The site on this bacterial EfeO-type cupredoxin-like domain-containing protein posed a mixed chemical problem. Its strands and loops put several glutamates and a lysine beside exposed hydrophobic side chains and backbone groups, so a binder had to cover greasy surface without stranding polar atoms away from water.

Target sequence: MPAPLSHGLFVLALWLGLGWATGAHAQAAPAALPTWTIIVKDGVFTPKRLEVPAGQRIKLILKNEGPGPLEFENADLHVEKILAAKAESFVVVKLPAGEHMFVDEFNIATGELLVIAK

Starting 92-residue minibinder: QRLSPRDQQAIIRYLRRHRIRAGTPRSRLREILRAMAELGIEQSAAFALAWQQAQAEFGDDTDAIEQRLMRRFFGIDDPAAIDRFFRRAFVV

This is the structural model for those sequences.
Amino acid sequence: MPAPLSHGLFVLALWLGLGWATGAHAQAAPAALPTWTIIVKDGVFTPKRLEVPAGQRIKLILKNEGPGPLEFENADLHVEKILAAKAESFVVVKLPAGEHMFVDEFNIATGELLVIAK
Amino acid sequence: QRLSPRDQQAIIRYLRRHRIRAGTPRSRLREILRAMAELGIEQSAAFALAWQQAQAEFGDDTDAIEQRLMRRFFGIDDPAAIDRFFRRAFVV
């Protein structure tokens, strides 16, 4: 259950086999996912608030700059990601429109990230 | 990476003293790691890293993740022994 909605990534990998002159069209390679970086240190997210597009896959890079573990979690979205101290990782999510609170289960008192999907 | 018997007992005592409840593999691993960190057990960093790596390998198979970590750090190989450890450490 590491990914919400768990139905896989629909990144369309296109073979760019343009070995002949069709001239009619060229298929663009799929764009990289829109990406945001979130830093966590001593139970505090930076930024504390983030706006992202709703209804499409996005990438959230997680950088745990703190001395302890991070558990990045939103139970309703089935997102649960563990990071060791000083580690980096990422999650890919597709958020419905609205407000989504992610928490650090190791620092519940301060560890909140509000993600607003529009 | 294996925890000493002294450290294993300290973790159990911490969880009992604080009356920690944990009913899922993920919650048990979280509370074990929290106990290790609070007790200053040096392997807490290695435990968190091993968990992160196991999640990358096993995805959401939290039973497999739990078994991997219990084997590596507590030397407990089989489900019955793991269950016995949890009944000693956690409040029902």
């Amino acid at each position: 259950m590491p990914a919400p909605l768990s139905h896989g990534l629909f990144v369309l990998a296109l073979w760019l086999g343009l070995g002949w002159a069709t001239g009619a069209h060229a298929q663009a390679a799929p764009a990289a996912l829109p990406t945001w970086t979130i830093i966590v240190k001593d139970g505090v997210f930076t930024p504390k608030r983030l706006e992202v597009p709703a209804g499409q896959r996005i990438k959230l890079i997680l950088k745990n700059e703190g001395p302890g573990p991070l558990e990045f979690e939103n139970a309703d979205l089935h997102v649960e990601k563990i990071l060791a101290a000083k580690a980096e990782s990422f999650v890919v999510v597709k958020l419905p429109a609205g407000e989504h609170m992610f928490v650090d289960e190791f620092n519940i008192a301060t560890g909140e990230l509000l993600v607003i999907a529009k | 990476q294996r925890l000493s018997p002294r450290d294993q007992q300290a973790i159990i005592r911490y969880l009992r003293r604080h009356r920690i409840r944990a009913g899922t593999p993920r919650s048990r691993l979280r509370e074990i790691l929290r106990a290790m960190a609070e007790l200053g057990i040096e392997q807490s960093a290695a435990f968190a890293l091993a968990w992160q790596q196991a999640q990358a390998e096993f995805g959401d198979d939290t039973d497999a993740i739990e078994q991997r970590l219990m084997r590596r750090f507590f030397g407990i190989d089989d489900p019955a022994a793991i269950d016995r450890f949890f009944r000693r450490a956690f409040v029902v």

In the starting model, the binder's helix 2 faced target Pro69, Glu71, Glu80, Glu105 and Phe106, while helix 3 ran along target Glu80 to Ala84 and reached Glu88. Every structure and outcome here is a computed prediction, not a lab measurement. Each mutant was made from the best design so far, called the baseline.

## Mutant 1: L33K

Following L33K in helix 2, the complex showed severely impaired predicted binding. Binder Leu33 had rested against target Pro69 and Phe106, and with lysine there the binder could not be placed reliably. The likely cost was putting a charge between two nonpolar rings. The starting design remained the baseline.

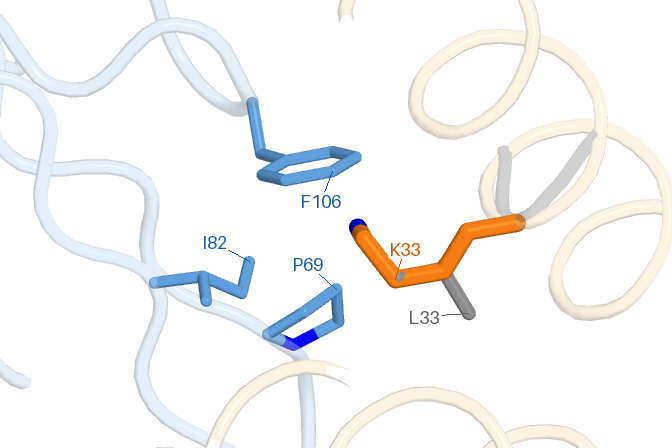
L33K laid onto the earlier pose, with the old side chain gray, the new one orange, and target Pro69, Ile82 and Phe106 blue. Only one of the repeated predictions is pictured each time, with dashes for its possible hydrogen bonds; the text goes by what most predictions agree on, which may be fewer bonds.

## Mutant 2: Q52W

Against the target, the Q52W variant was predicted to perform far worse than the baseline. On binder helix 3, Gln52 had touched target Ile82 and Leu83 and hydrogen-bonded to the backbone of Ala84 and Glu88. The mutant had no convincing docked arrangement, plausibly because a bulky indole cannot reproduce an amide's hydrogen bonds.

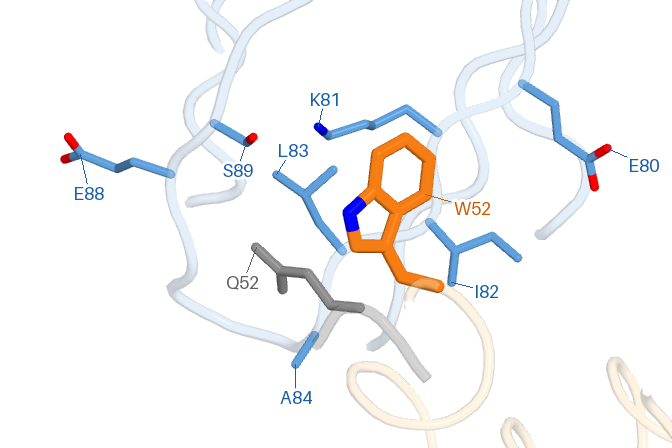
Q52W beside target Ile82, Leu83, Ala84 and Glu88.

## Mutant 3: R34M

The R34M variant was expected to bind the target worse. Binder Arg34, in helix 2, had only grazed target Glu105 and Phe106, whereas methionine settled against Phe106. That added contact apparently did not repay the loss of a positive charge near an acidic surface.

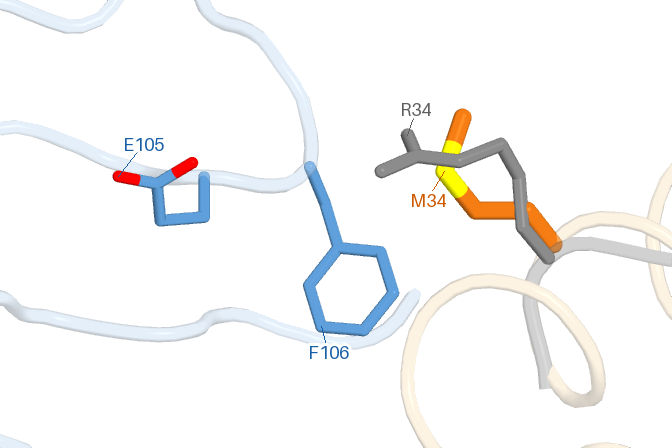
R34M with target Glu105 and Phe106.

## Mutant 4: R30Y

For R30Y, the prediction was unfavorable. From binder helix 2, Arg30 had formed a salt bridge with target Glu71 while lying against Glu105 and Phe106. Tyrosine can cover surface but cannot pair charges with a carboxylate, which may explain why the binding geometry became uncertain.

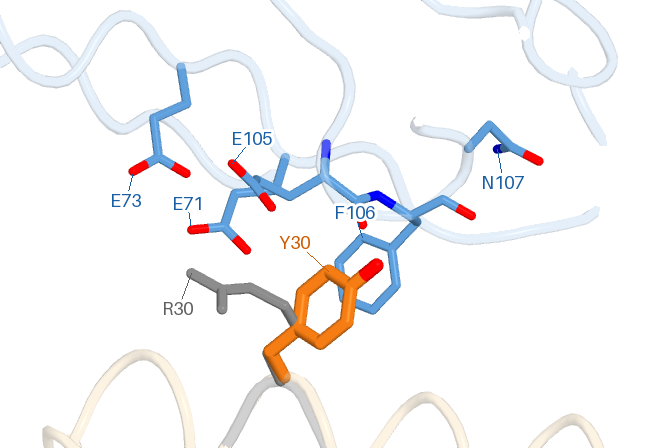
R30Y superimposed on the earlier pose, near target Glu71, Glu73, Glu105 and Phe106.

## Mutant 5: W51Y

Computationally, the binder carrying W51Y bound much less favorably than the baseline. Its helix 3 tryptophan had leaned on target Ile82, and tyrosine yielded no trustworthy complex. An aromatic ring alone was not enough, suggesting that the indole's broad nonpolar face mattered.

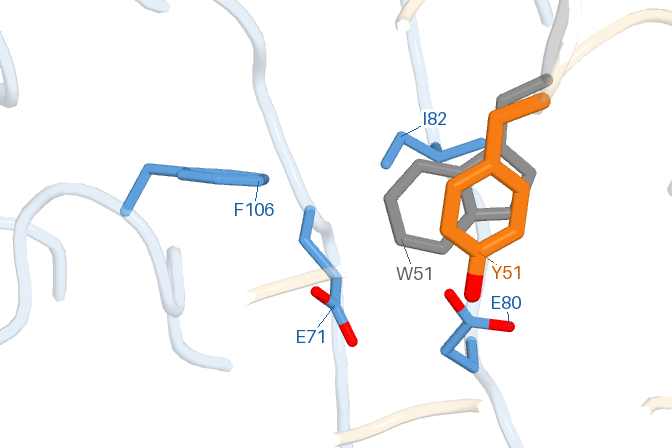
W51Y among target Glu71, Glu80, Ile82 and Phe106.

## Mutant 6: A56D

Following A56D, the complex showed improved predicted binding. Binder Ala56, in helix 3, had made no consistent contact, and aspartate only brushed target Lys81. Attraction between opposite charges is a reasonable guess, though so light a contact explains little. This mutant became the baseline.

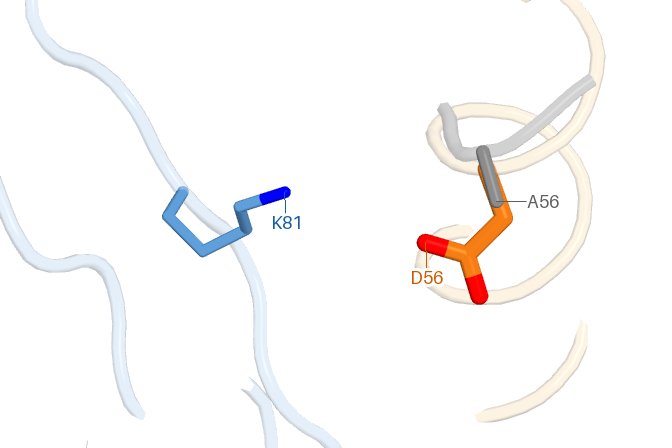
A56D with target Lys81.

## Mutant 7: R34E

The R34E variant performed worse than the baseline in the modelling. Glutamate lay against target Phe106, where binder Arg34 had merely skimmed Glu105 and Phe106. As with methionine, closer contact came with loss of the positive charge, and here repulsion from target Glu105 may have contributed.

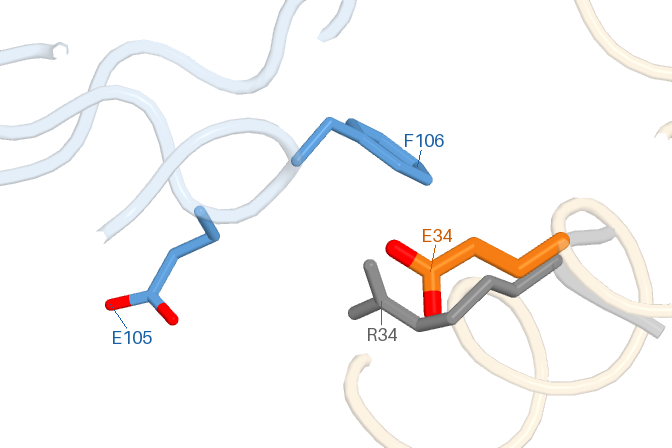
R34E beside target Glu105 and Phe106.

## Mutant 8: A48T

The A48T variant was predicted to bind about as well as the baseline. On binder helix 3, Ala48 had touched target Ala84, and threonine also reached Pro69 and Ile82. There seemed to be room for a slightly larger side chain but no net reward for it, so alanine stayed.

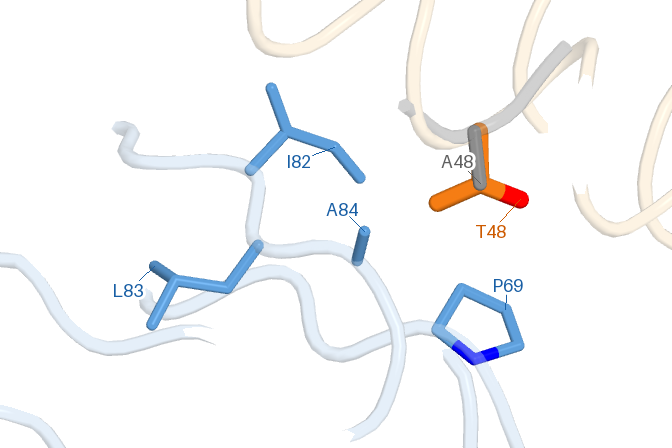
A48T with target Pro69, Ile82, Leu83 and Ala84.

## Mutant 9: R30L

R30L was computed to be strongly unfavorable. In this baseline, binder Arg30 had paired with both target Glu71 and Glu73 while contacting Glu105 and Phe106. Leucine left the docking unresolved. Together with the tyrosine result, this pointed to a need for positive charge on a long side chain.

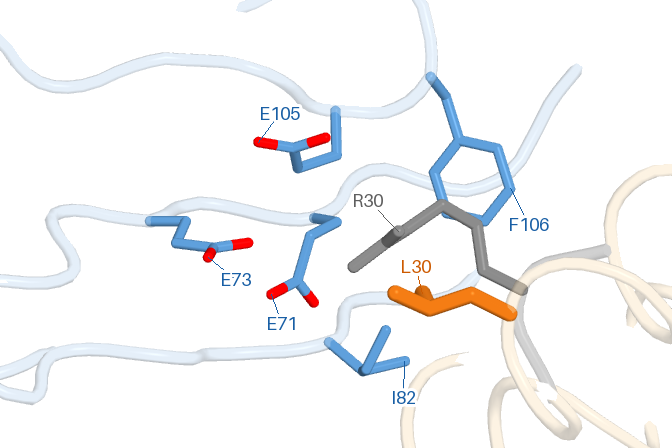
R30L near target Glu71, Glu73, Glu105 and Phe106.

## Mutant 10: L49R

Computationally, the binder carrying L49R bound more favorably than the baseline. Both leucine and arginine at this helix 3 position sat against target Ala84, so the contacts did not explain the gain. A better charge match to the generally acidic site is one possibility. The swap joined A56D in the baseline.

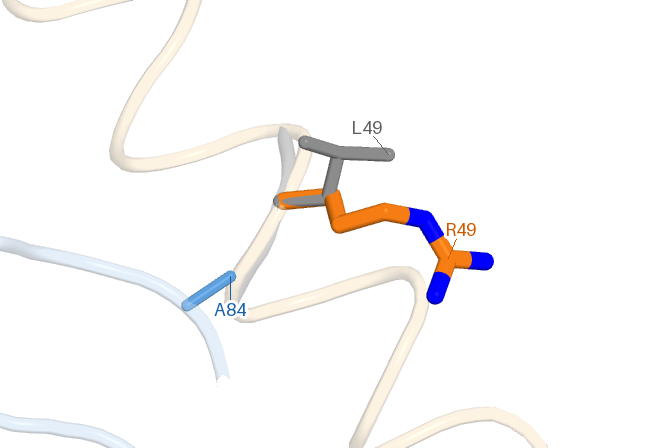
L49R near target Ala84, with the old binder laid onto the new pose.

## Mutant 11: A37R

Following A37R, modelled binding improved. Binder Ala37, in helix 2, had lacked any lasting contact, whereas arginine reached target Pro69, probably offering its long side chain as a surface for the ring.

Elsewhere, binder Arg30 regained a salt bridge to target Glu73, and binder Gln52 recovered its hydrogen bond to the target's Glu88 backbone but lost touch with Ile82. Binder Gln55 lost its bond to the target's Glu80 backbone. The benefit may therefore have come partly from the interface resettling. A37R was carried forward with A56D and L49R.

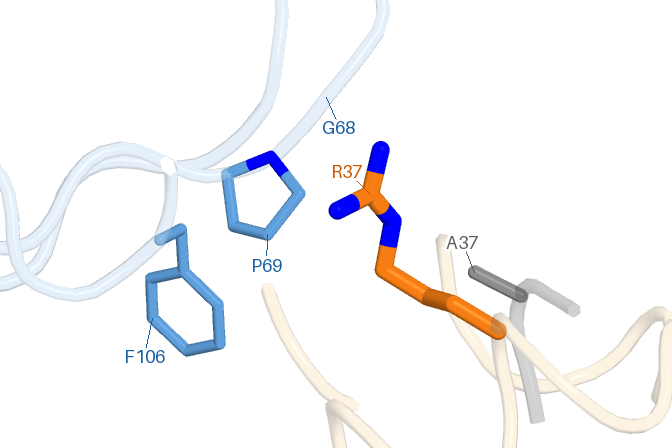
A37R with target Gly68, Pro69 and Phe106.

## Mutant 12: Q52V

Against the target, the Q52V variant was predicted to fare far worse than the baseline. Binder Gln52 had contacted target Leu83 and bonded to the backbone of Ala84 and Glu88, and no dependable placement emerged with valine. A large and a small replacement had now both done badly, which implicated the missing amide more than size.

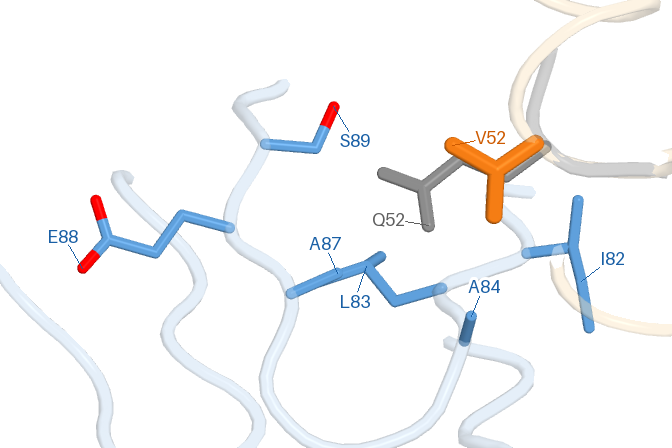
Q52V overlaid on the earlier pose, beside target Leu83, Ala84 and Glu88.

## Mutant 13: Q55N

The Q55N variant was expected to bind less well. On binder helix 3, Gln55 had rested on target Lys81 and Ile82 and hydrogen-bonded to the Ile82 backbone. Asparagine kept both Ile82 interactions but lost Lys81.

Binder Arg26, Trp51 and Gln52 picked up contacts with target Glu73, Phe106 and Ile82, respectively. However, the links from binder Arg30 to target Glu73 and from binder Gln52 to the target's Glu88 backbone disappeared. Holding the same bond with a shorter side chain may have pulled the binder into a poorer fit.

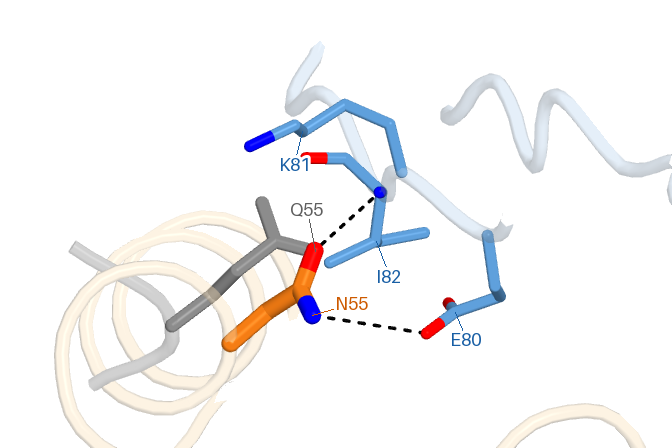
Q55N with target Glu80, Lys81 and Ile82.

## Mutant 14: R37H

For R37H, the prediction was strongly unfavorable. Histidine kept arginine's contact with target Pro69 and added Gly68. Binder Arg34 came to rest on target Phe106, while binder Gln55 traded contact with target Lys81 for a bond to the Glu80 backbone. These shifts did not account for so large a drop, though arginine's reach or charge may have mattered.

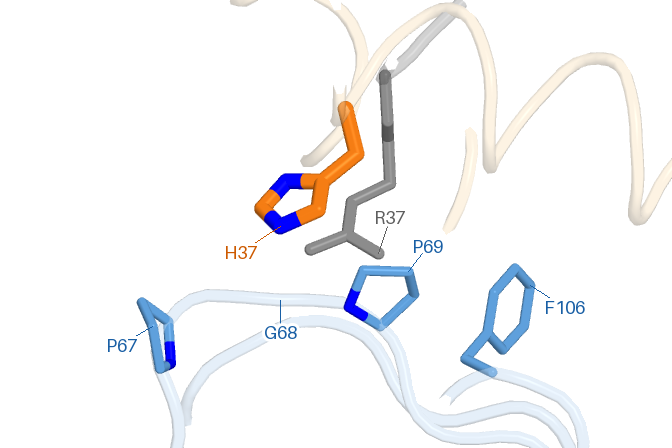
R37H beside target Pro67, Gly68, Pro69 and Phe106.

## Mutant 15: Q55I

Computationally, the binder carrying Q55I bound less favorably than the baseline. Isoleucine touched target Glu80 and Ile82, giving up glutamine's Lys81 contact and its bond to the Ile82 backbone.

Helix 2 changed partners too. Binder Arg26 gained a salt bridge to target Glu73 and stopped lying against Glu80, binder Arg30 switched a bridge from target Glu73 to Glu105, and binder Arg34 moved its hydrogen bond from the target's Glu105 backbone to that of Phe106. The two swaps at binder position 55 suggested that both length and an amide were useful.

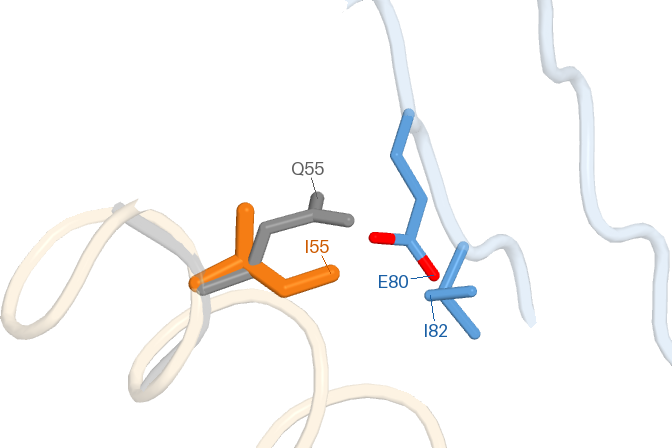
Q55I near target Glu80 and Ile82, with the old binder superimposed on the new pose.

## Mutant 16: W51K

Following W51K, predicted binding was badly impaired. Binder Trp51 had covered target Ile82, and the lysine mutant found no well-defined position on the target. Like tyrosine, lysine probably supplied too little nonpolar surface, despite a charge that might have suited the site's glutamates.

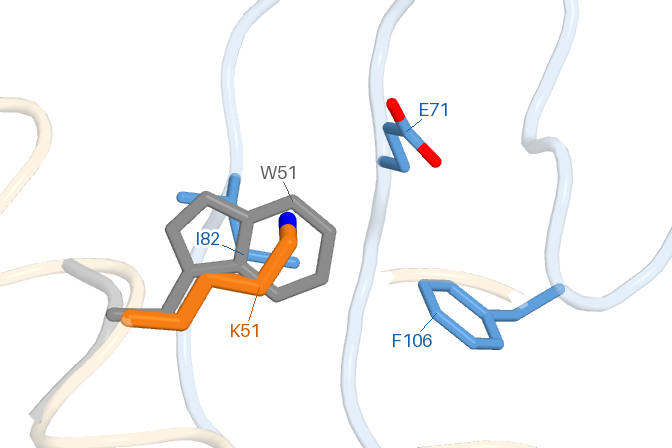
W51K with target Glu71, Ile82 and Phe106.

## What this target wants

The best design was A37R/L49R/A56D, predicted to bind far better than the start.

Final sequence: QRLSPRDQQAIIRYLRRHRIRAGTPRSRLREILRAMRELGIEQSAAFARAWQQAQDEFGDDTDAIEQRLMRRFFGIDDPAAIDRFFRRAFVV

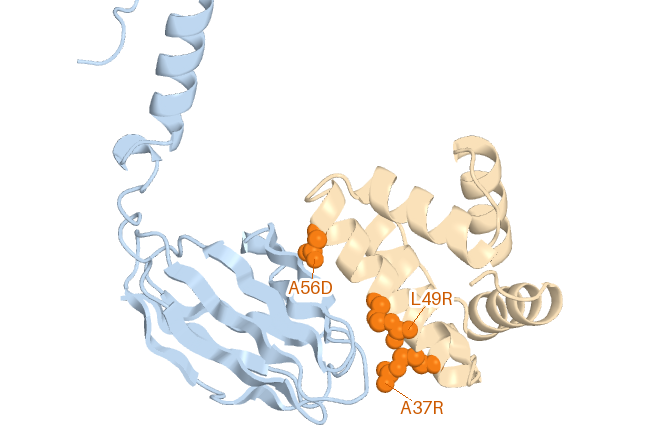
The final complex, with the target pale blue, the binder pale orange and the side chains changed by A37R/L49R/A56D as orange spheres.

The predictions favored nonpolar cover from binder Leu33 over target Pro69 and Phe106, and from binder Trp51 over target Ile82. They also favored long amides against the target backbone, with binder Gln52 bonding to Ala84 and Glu88 and binder Gln55 to Ile82. Binder Arg30 supplied the charge for target Glu71 and Glu73. Binder Arg26 paired with target Glu80, although it was never swapped.

Around that core, the predictions preferred arginine at binder positions 34, 37 and 49 and aspartate at 56, while position 48 accepted alanine or threonine. They argued against putting lysine at the hydrophobic anchors, shrinking the tryptophan, replacing either glutamine, or giving up arginine at 30, 34 or 37, even where the replacement touched more of the target.